Biochemist: The target is the acyl carrier protein of Amycolatopsis magusensis, or possibly one domain of it: MEKSTLADPREAEHLAEIADIVADLLSTTPERAAAAEDLLADFGIDSLVLIELFIRLERRYAVSISEDNITAVTSLRSVYEIVAERAGWLA

The starting binder is a nanobody, numbered sequentially along its chain: QVQLQESGGGLVQAGGSLRLSCAASGNLFRIILTGWYRQAPGKERELVAGIFSNGITNYADSVKGRFTISRDNAKNTVYLQMNSLKPEDTAVYYCAVLRLLSGRFSDYNLYWGQGTQVTVSS

Predicted starting complex, target first:
Amino acid sequence: MEKSTLADPREAEHLAEIADIVADLLSTTPERAAAAEDLLADFGIDSLVLIELFIRLERRYAVSISEDNITAVTSLRSVYEIVAERAGWLA
Amino acid sequence: QVQLQESGGGLVQAGGSLRLSCAASGNLFRIILTGWYRQAPGKERELVAGIFSNGITNYADSVKGRFTISRDNAKNTVYLQMNSLKPEDTAVYYCAVLRLLSGRFSDYNLYWGQGTQVTVSS
Repeated sequence: MEKSTLADPREAEHLAEIADIVADLLSTTPERAAAAEDLLADFGIDSLVLIELFIRLERRYAVSISEDNITAVTSLRSVYEIVAERAGWLA
Repeated sequence: QVQLQESGGGLVQAGGSLRLSCAASGNLFRIILTGWYRQAPGKERELVAGIFSNGITNYADSVKGRFTISRDNAKNTVYLQMNSLKPEDTAVYYCAVLRLLSGRFSDYNLYWGQGTQVTVSS
């Protein structure tokens, strides 16, 4: 599909929701989660926390996340992009 | 079902090295994470090191630079190389495996080994 330039009309709302999920898992604020350049390094995320993140995202948005996306988790933006692709938000 | 066999524990002097092995058998389809956890008397079980199916690793801060997790896919075995051992590393070490049942992270089983004792004397 040649739709790489499509935008999510609810991007700000979706980013805020995902920031809340990430912040809860990392015992931090959504603001600090959104500012992190590398979530794994900045918060010392262990492998089970990362798995729990994907579980929560799958349940919250009714999507199926691929294990290949493990390498894609770097920032809040990258987490949003994983979900946006799977949920079809880029209309 | 997944069965896990740990080996390689024992008694070692501080500064020494040990290598733990975790051999997996049974239904190994969609194992996405293998990890080593440890539990010292009176303490909660804690993650030591994990390795994802794609090769990404992570470590507890207390072991970074001293421990290395690795995998031999041909033998379905994950290793923990433990160097520069300290008395604080004394614990029962457990291998754990997370397997996806349907390809969704929300549909998984977590399997544990029986544990192997590591004792580091001062």

Where do they meet?

Structural biologist: On a mostly helical face of the target, where nonpolar Leu48, Ile51, Phe54, Ile55 and Ile70 are bordered by acidic Asp46, Glu58 and Glu67. The binder's CDR3 covers much of it, with CDR1, CDR2 and the framework alongside. All structures and outcomes here are computed predictions, not experimental measurements.

Biochemist: The first round puts phenylalanine in place of Leu33 in CDR1 and valine in place of Leu100 in CDR3. How does it fare?

Structural biologist: It ranks lower than the starting design, which remains the parent sequence. In that parent, Leu33 rests against the target's Ser47, while Leu100 has no stable partner. The variant has no reliable pose, so neither swap can be singled out.

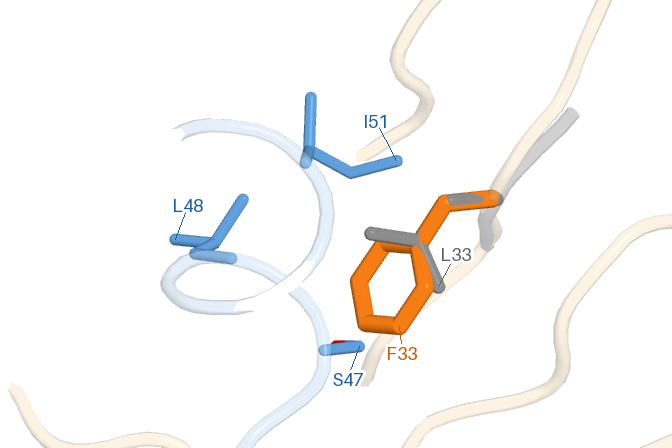
Phenylalanine in place of Leu33, overlaid on the parent's pose near Ser47, Leu48 and Ile51, with the old side chain gray, the new one orange and target residues blue. Dashes in these pictures mark polar contacts in a single prediction; the text follows the consensus of the predictions, so the two can differ.

Biochemist: What about arginine in place of Leu100 and glutamate in place of Leu110, both in CDR3?

Structural biologist: The pair ranks lower. Neither leucine holds a steady contact, and the charged version cannot be placed with confidence, so the contacts offer no explanation.

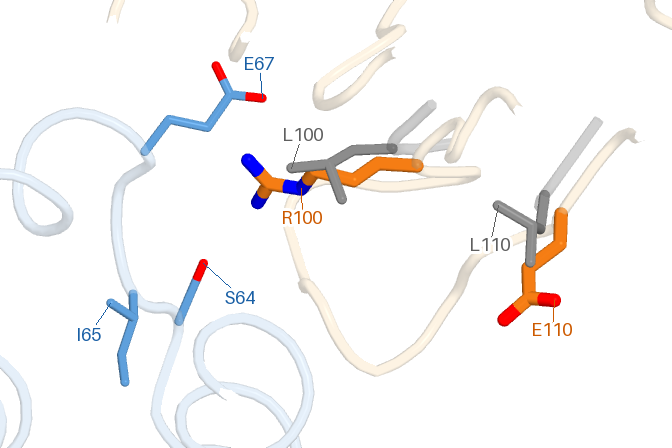
Arginine in place of Leu100 and glutamate in place of Leu110, with the target's Ser64, Ile65 and Glu67.

Biochemist: And those two swaps together with phenylalanine in place of Leu33?

Structural biologist: That also ranks below the parent sequence. The pose is uncertain, leaving it unclear whether the ring keeps the leucine's contact with the target's Ser47.

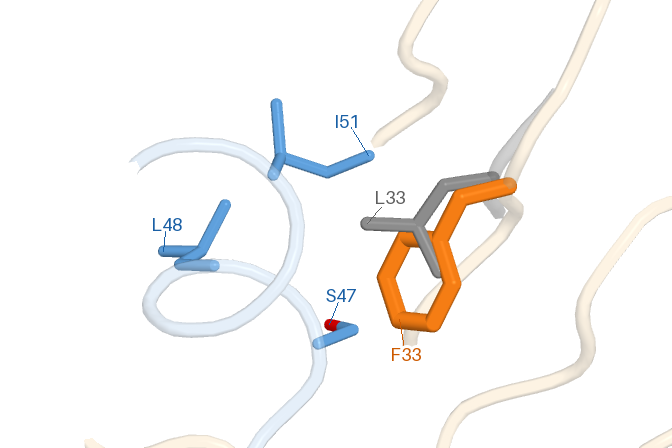
Phenylalanine in place of Leu33, beside the target's Ser47, Leu48 and Ile51.

Biochemist: Next come arginine in place of Leu33, leucine in place of Ile56 in CDR2, and asparagine in place of Arg104 in CDR3.

Structural biologist: Lower again. In the parent, Ile56 lies against the target's Thr71, and Arg104 grazes its Glu58, Val63 and Ser64. No dependable pose emerges. A charge at binder position 33 may sit poorly beside the nonpolar patch, but any of the swaps could be responsible.

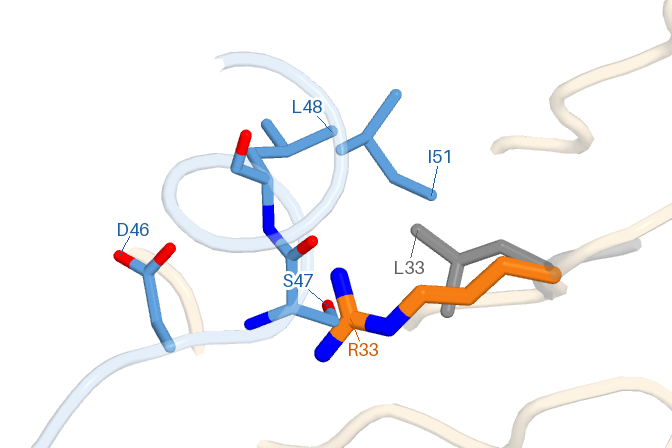
Arginine in place of Leu33, overlaid on the parent's pose near the target's Asp46, Ser47, Leu48 and Ile51.

Biochemist: How about arginine in place of Ile32 in CDR1, with isoleucine in place of Phe105 in CDR3?

Structural biologist: This variant ranks lower, so the starting sequence stays. Ile32 leans on the target's Glu67, and Phe105 spreads across its Ile51, Phe54, Ile55, Ile65 and Ile70. Arginine could in principle pair with that glutamate, but there is no trustworthy pose to show it.

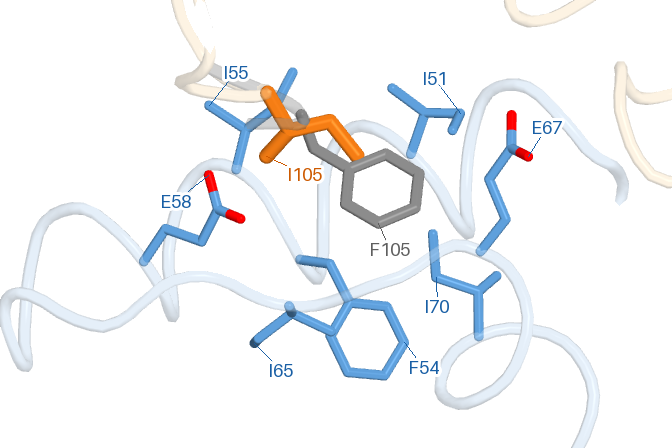
Isoleucine in place of Phe105, among target residues including Ile51, Phe54, Ile55 and Ile70.

Biochemist: Now take arginine in place of Leu100, aspartate in place of Gly103 and isoleucine in place of Phe105, all in CDR3.

Structural biologist: The trio ranks higher and becomes the parent sequence. Arg100 forms a salt bridge with the target's Glu67, where leucine had no partner. Asp103, like the glycine, only brushes the surface. Ile105 covers less than the ring did, but keeps the target's Phe54 and Ile55 and the backbone hydrogen bond to Glu58.

Elsewhere, the binder's Leu33 reaches the target's Ile51, while its Phe52 and Asn54 reach Thr71. Perhaps the altered loop lets CDR1 and CDR2 settle closer. The credit belongs to the combination, since Arg100 and Ile105 each appear in lower-ranking variants too.

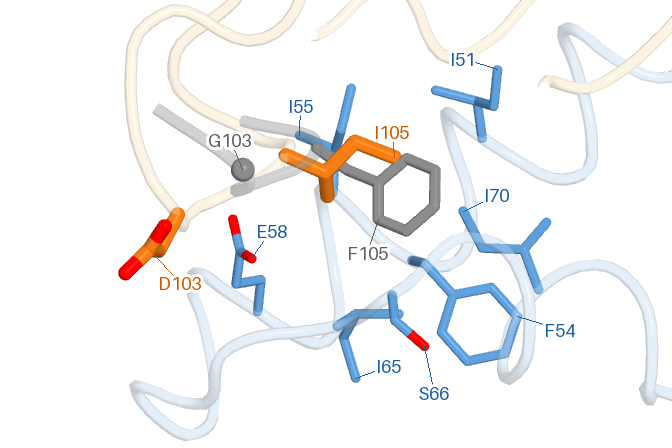
Isoleucine in place of Phe105 and aspartate in place of Gly103, near target residues including Phe54, Ile55, Glu58 and Ile65.

Biochemist: What happens with histidine in place of Leu33 and valine in place of Phe52 in CDR2?

Structural biologist: The design ranks far lower. Both original side chains touch the target's Ser47 and Ile51, with Leu33 extending to Leu48 and Phe52 to Ile70 and Thr71. The variant lacks a reliable pose. Making one more polar and the other smaller plausibly leaves that patch poorly covered.

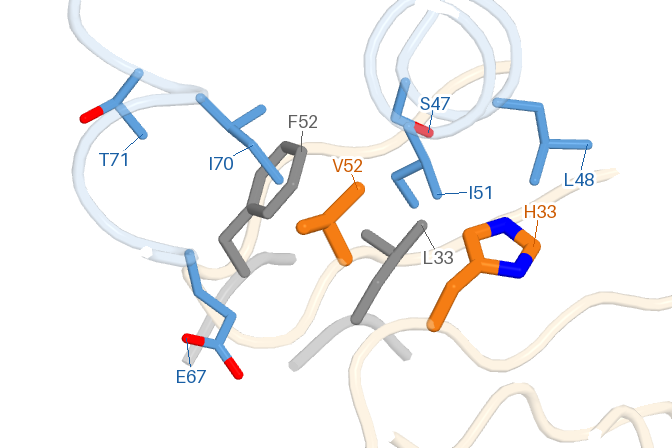
Valine in place of Phe52 and histidine in place of Leu33, with target residues including Ser47, Ile51 and Ile70.

Biochemist: And alanine in place of Asn109 in CDR3, alone?

Structural biologist: It ranks far lower and is dropped. Neither side chain makes steady contact with the target, although the binder's Asn58 loses a hydrogen bond to the backbone of the target's Ser47. Asn109 may help shape CDR3, but the contacts do not explain so large a fall.

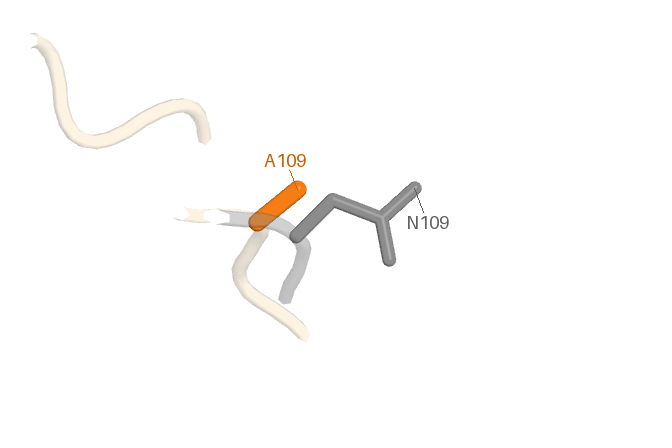
Alanine in place of Asn109, with no target residue near enough to draw.

Biochemist: What does phenylalanine in place of Leu33 do by itself on this parent?

Structural biologist: It ranks higher and is carried forward. The ring meets the same target residues, Ser47, Leu48 and Ile51, and may fill the space more fully. The binder's Asn58 now bonds to Ser47 itself instead of its backbone, and Ile105 gains packing against the target's Glu58. Earlier rounds with Phe33 had other swaps and a different parent, so context appears to matter.

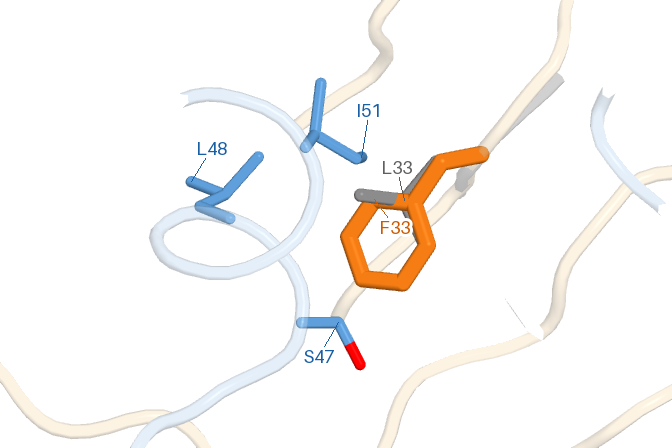
Phenylalanine in place of Leu33, against the target's Ser47, Leu48 and Ile51.

Biochemist: Then serine in place of Ile31 and methionine in place of Phe33, both in CDR1?

Structural biologist: That ranks lower, and the parent sequence stands. Ser31 skims the target's Glu67 just as isoleucine does. Met33 keeps the ring's partners, but the binder's Ile105 loses its packing on the target's Glu58. A flexible chain may fit less snugly than a ring, though the serine could also contribute.

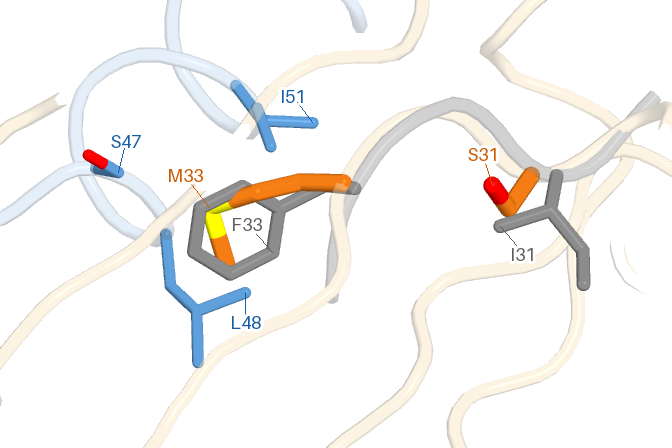
Methionine in place of Phe33 and serine in place of Ile31, with the target's Ser47, Leu48 and Ile51.

Biochemist: How do serine in place of Ile56 and tyrosine in place of Arg104 compare?

Structural biologist: They rank about level with the parent and are not kept. Ser56 still touches the target's Thr71. Tyr104 stays against Glu58, trading arginine's packing and backbone hydrogen bond at Ala62 for contact with Val63 and Ser64. The binder's Leu110 also reaches the target's Leu48. Both positions seem tolerant, unless the effects cancel.

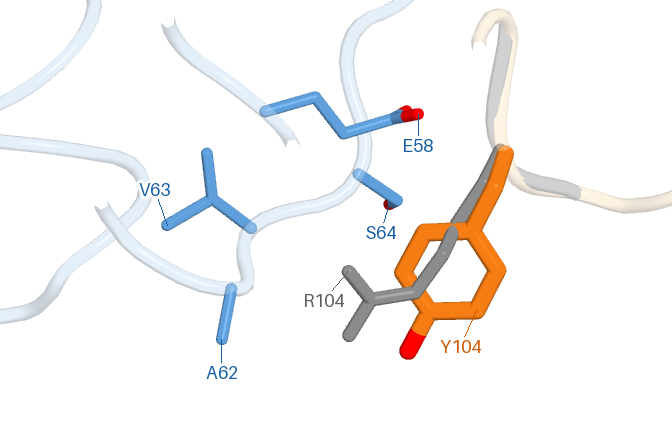
Tyrosine in place of Arg104, beside the target's Glu58, Ala62, Val63 and Ser64.

Biochemist: What of phenylalanine in place of Leu98 and phenylalanine in place of Tyr108, in CDR3?

Structural biologist: Together they rank higher, giving a new parent sequence. Leu98 touches only the target's Ile51, whereas Phe98 spans Ile51 and Ile55. Phe108 rests on Ile55 as the tyrosine did, and the binder's Leu110 picks up the target's Leu48. Broader nonpolar coverage is a reasonable explanation, though neither swap is isolated.

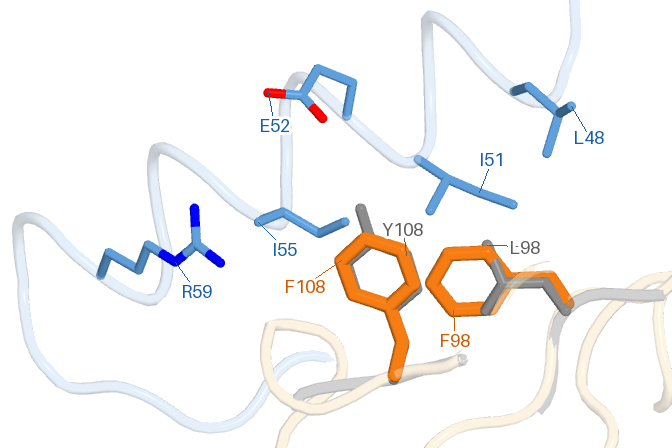
Phenylalanine in place of both Leu98 and Tyr108, near target residues including Leu48, Ile51 and Ile55.

Biochemist: Consider isoleucine in place of Asn54 in CDR2, with tyrosine in place of Arg100.

Structural biologist: This ranks far lower, with no convincing pose. Asn54 hydrogen-bonds to the target's Asp68 and Thr71, which an isoleucine side chain cannot do. Arg100 now only grazes Ile65 and Glu67, but its charge may still suit that acidic edge. Either loss could matter.

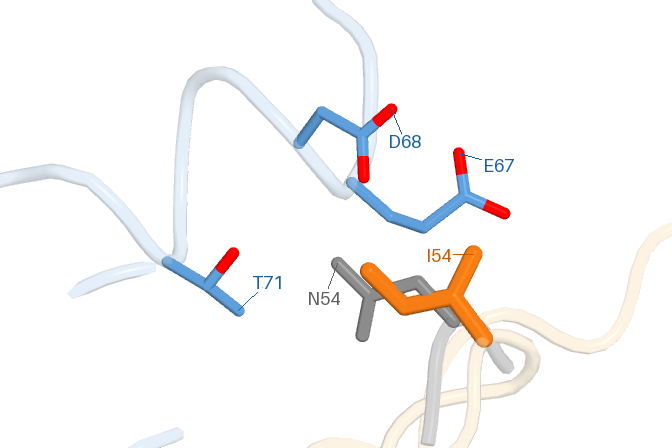
Isoleucine in place of Asn54, overlaid on the parent's pose near the target's Glu67, Asp68 and Thr71.

Biochemist: And valine in place of Ile56, with tyrosine in place of Phe108?

Structural biologist: The result ranks higher, and both swaps are kept, restoring the original Tyr108. Val56 still meets the target's Thr71 and Tyr108 its Ile55, while the binder's Ser106 loses contact with Ile55. The contacts do not account for the gain.

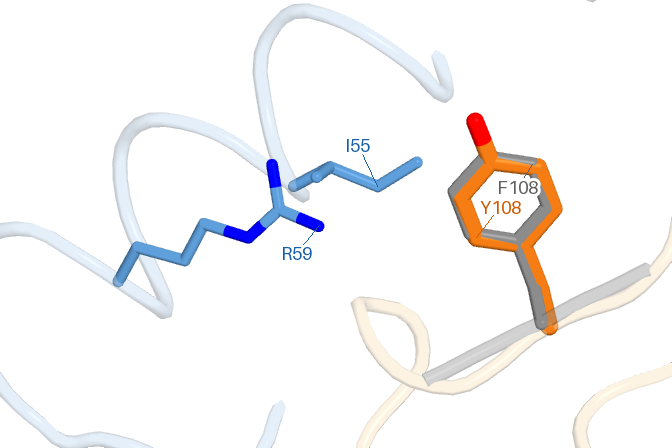
Tyrosine in place of Phe108, beside the target's Ile55 and Arg59.

Biochemist: What about proline in place of Phe33 and aspartate in place of Ser53 in CDR2?

Structural biologist: They rank far lower, and the pose becomes uncertain. Proline removes the ring covering the target's Leu48 and Ile51 and constrains the backbone. Ser53 hydrogen-bonds to the target's Glu67, which would probably repel an aspartate. Either could explain the fall.

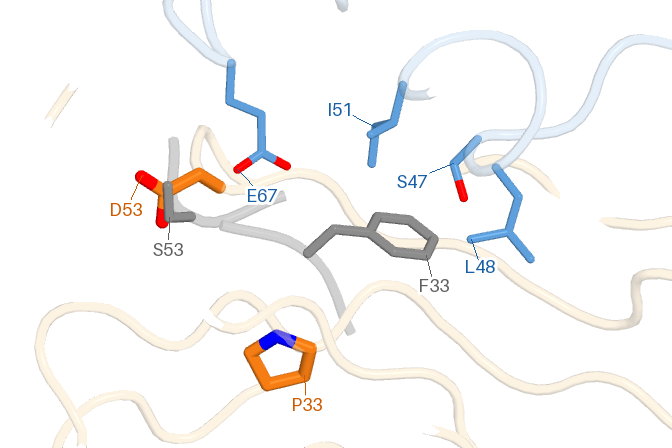
Proline in place of Phe33 and aspartate in place of Ser53, with the target's Ser47, Leu48, Ile51 and Glu67.

Biochemist: And serine in place of Phe52, with leucine in place of Arg104?

Structural biologist: That pair ranks far lower, with no reliable placement. Serine is too small to match Phe52's reach from the target's Ser47 to Thr71, and leucine removes the charge beside its Glu58. Since tyrosine seems tolerated at 104, and both variants that shrink Phe52 fall sharply, the lost ring is the likelier cause, though unproven.

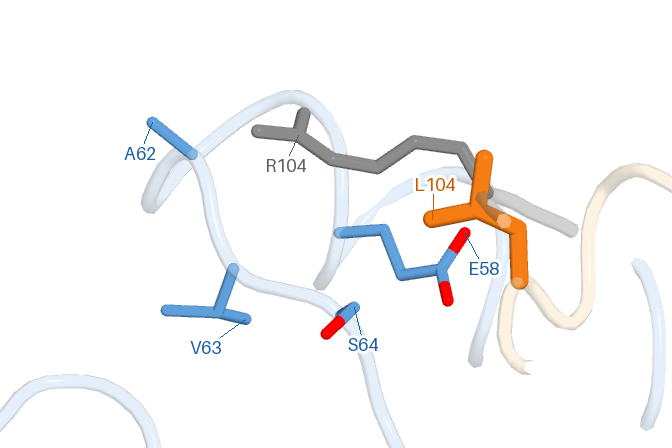
Leucine in place of Arg104, near the target's Glu58, Ala62, Val63 and Ser64.

Biochemist: Which design comes out best overall?

Structural biologist: The one carrying Phe33, Val56, Phe98, Arg100, Asp103 and Ile105. It ranks far higher than the start, with a confidently predicted interface: QVQLQESGGGLVQAGGSLRLSCAASGNLFRIIFTGWYRQAPGKERELVAGIFSNGVTNYADSVKGRFTISRDNAKNTVYLQMNSLKPEDTAVYYCAVFRRLSDRISDYNLYWGQGTQVTVSS

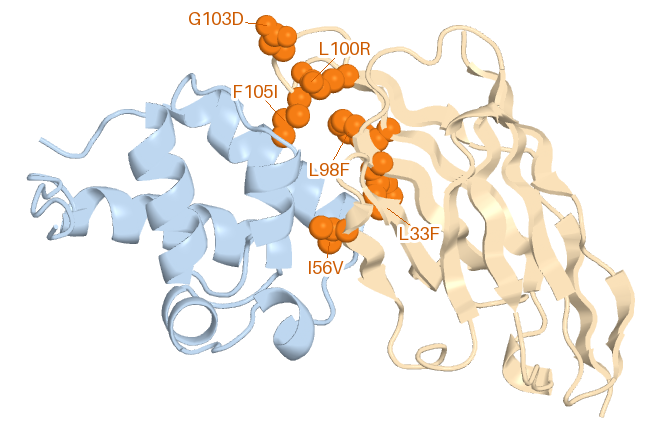
The whole final complex, with the target pale blue, the binder pale orange and side chains that differ from the start as orange spheres.

Biochemist: So what does this target want from a binder?

Structural biologist: The predictions favor broad nonpolar cover over its Leu48, Ile51, Phe54, Ile55 and Ile70. That comes from aromatic rings at binder positions 33, 52, 98 and 108, plus Ile105 in the company of Arg100 and Asp103. Around the edge they favor neutral hydrogen-bonding side chains: the binder's Tyr37 to the target's Asp46, Asn58 to Ser47, Ser53 to Glu67, Asn54 to Asp68 and Thr71, and Ser106 to Glu58.

They argue for keeping Asn109, despite its lack of contacts. Judging from combined swaps, they disfavor shrinking Phe52, putting proline or a polar residue at 33, making 53 acidic, or making 54 nonpolar.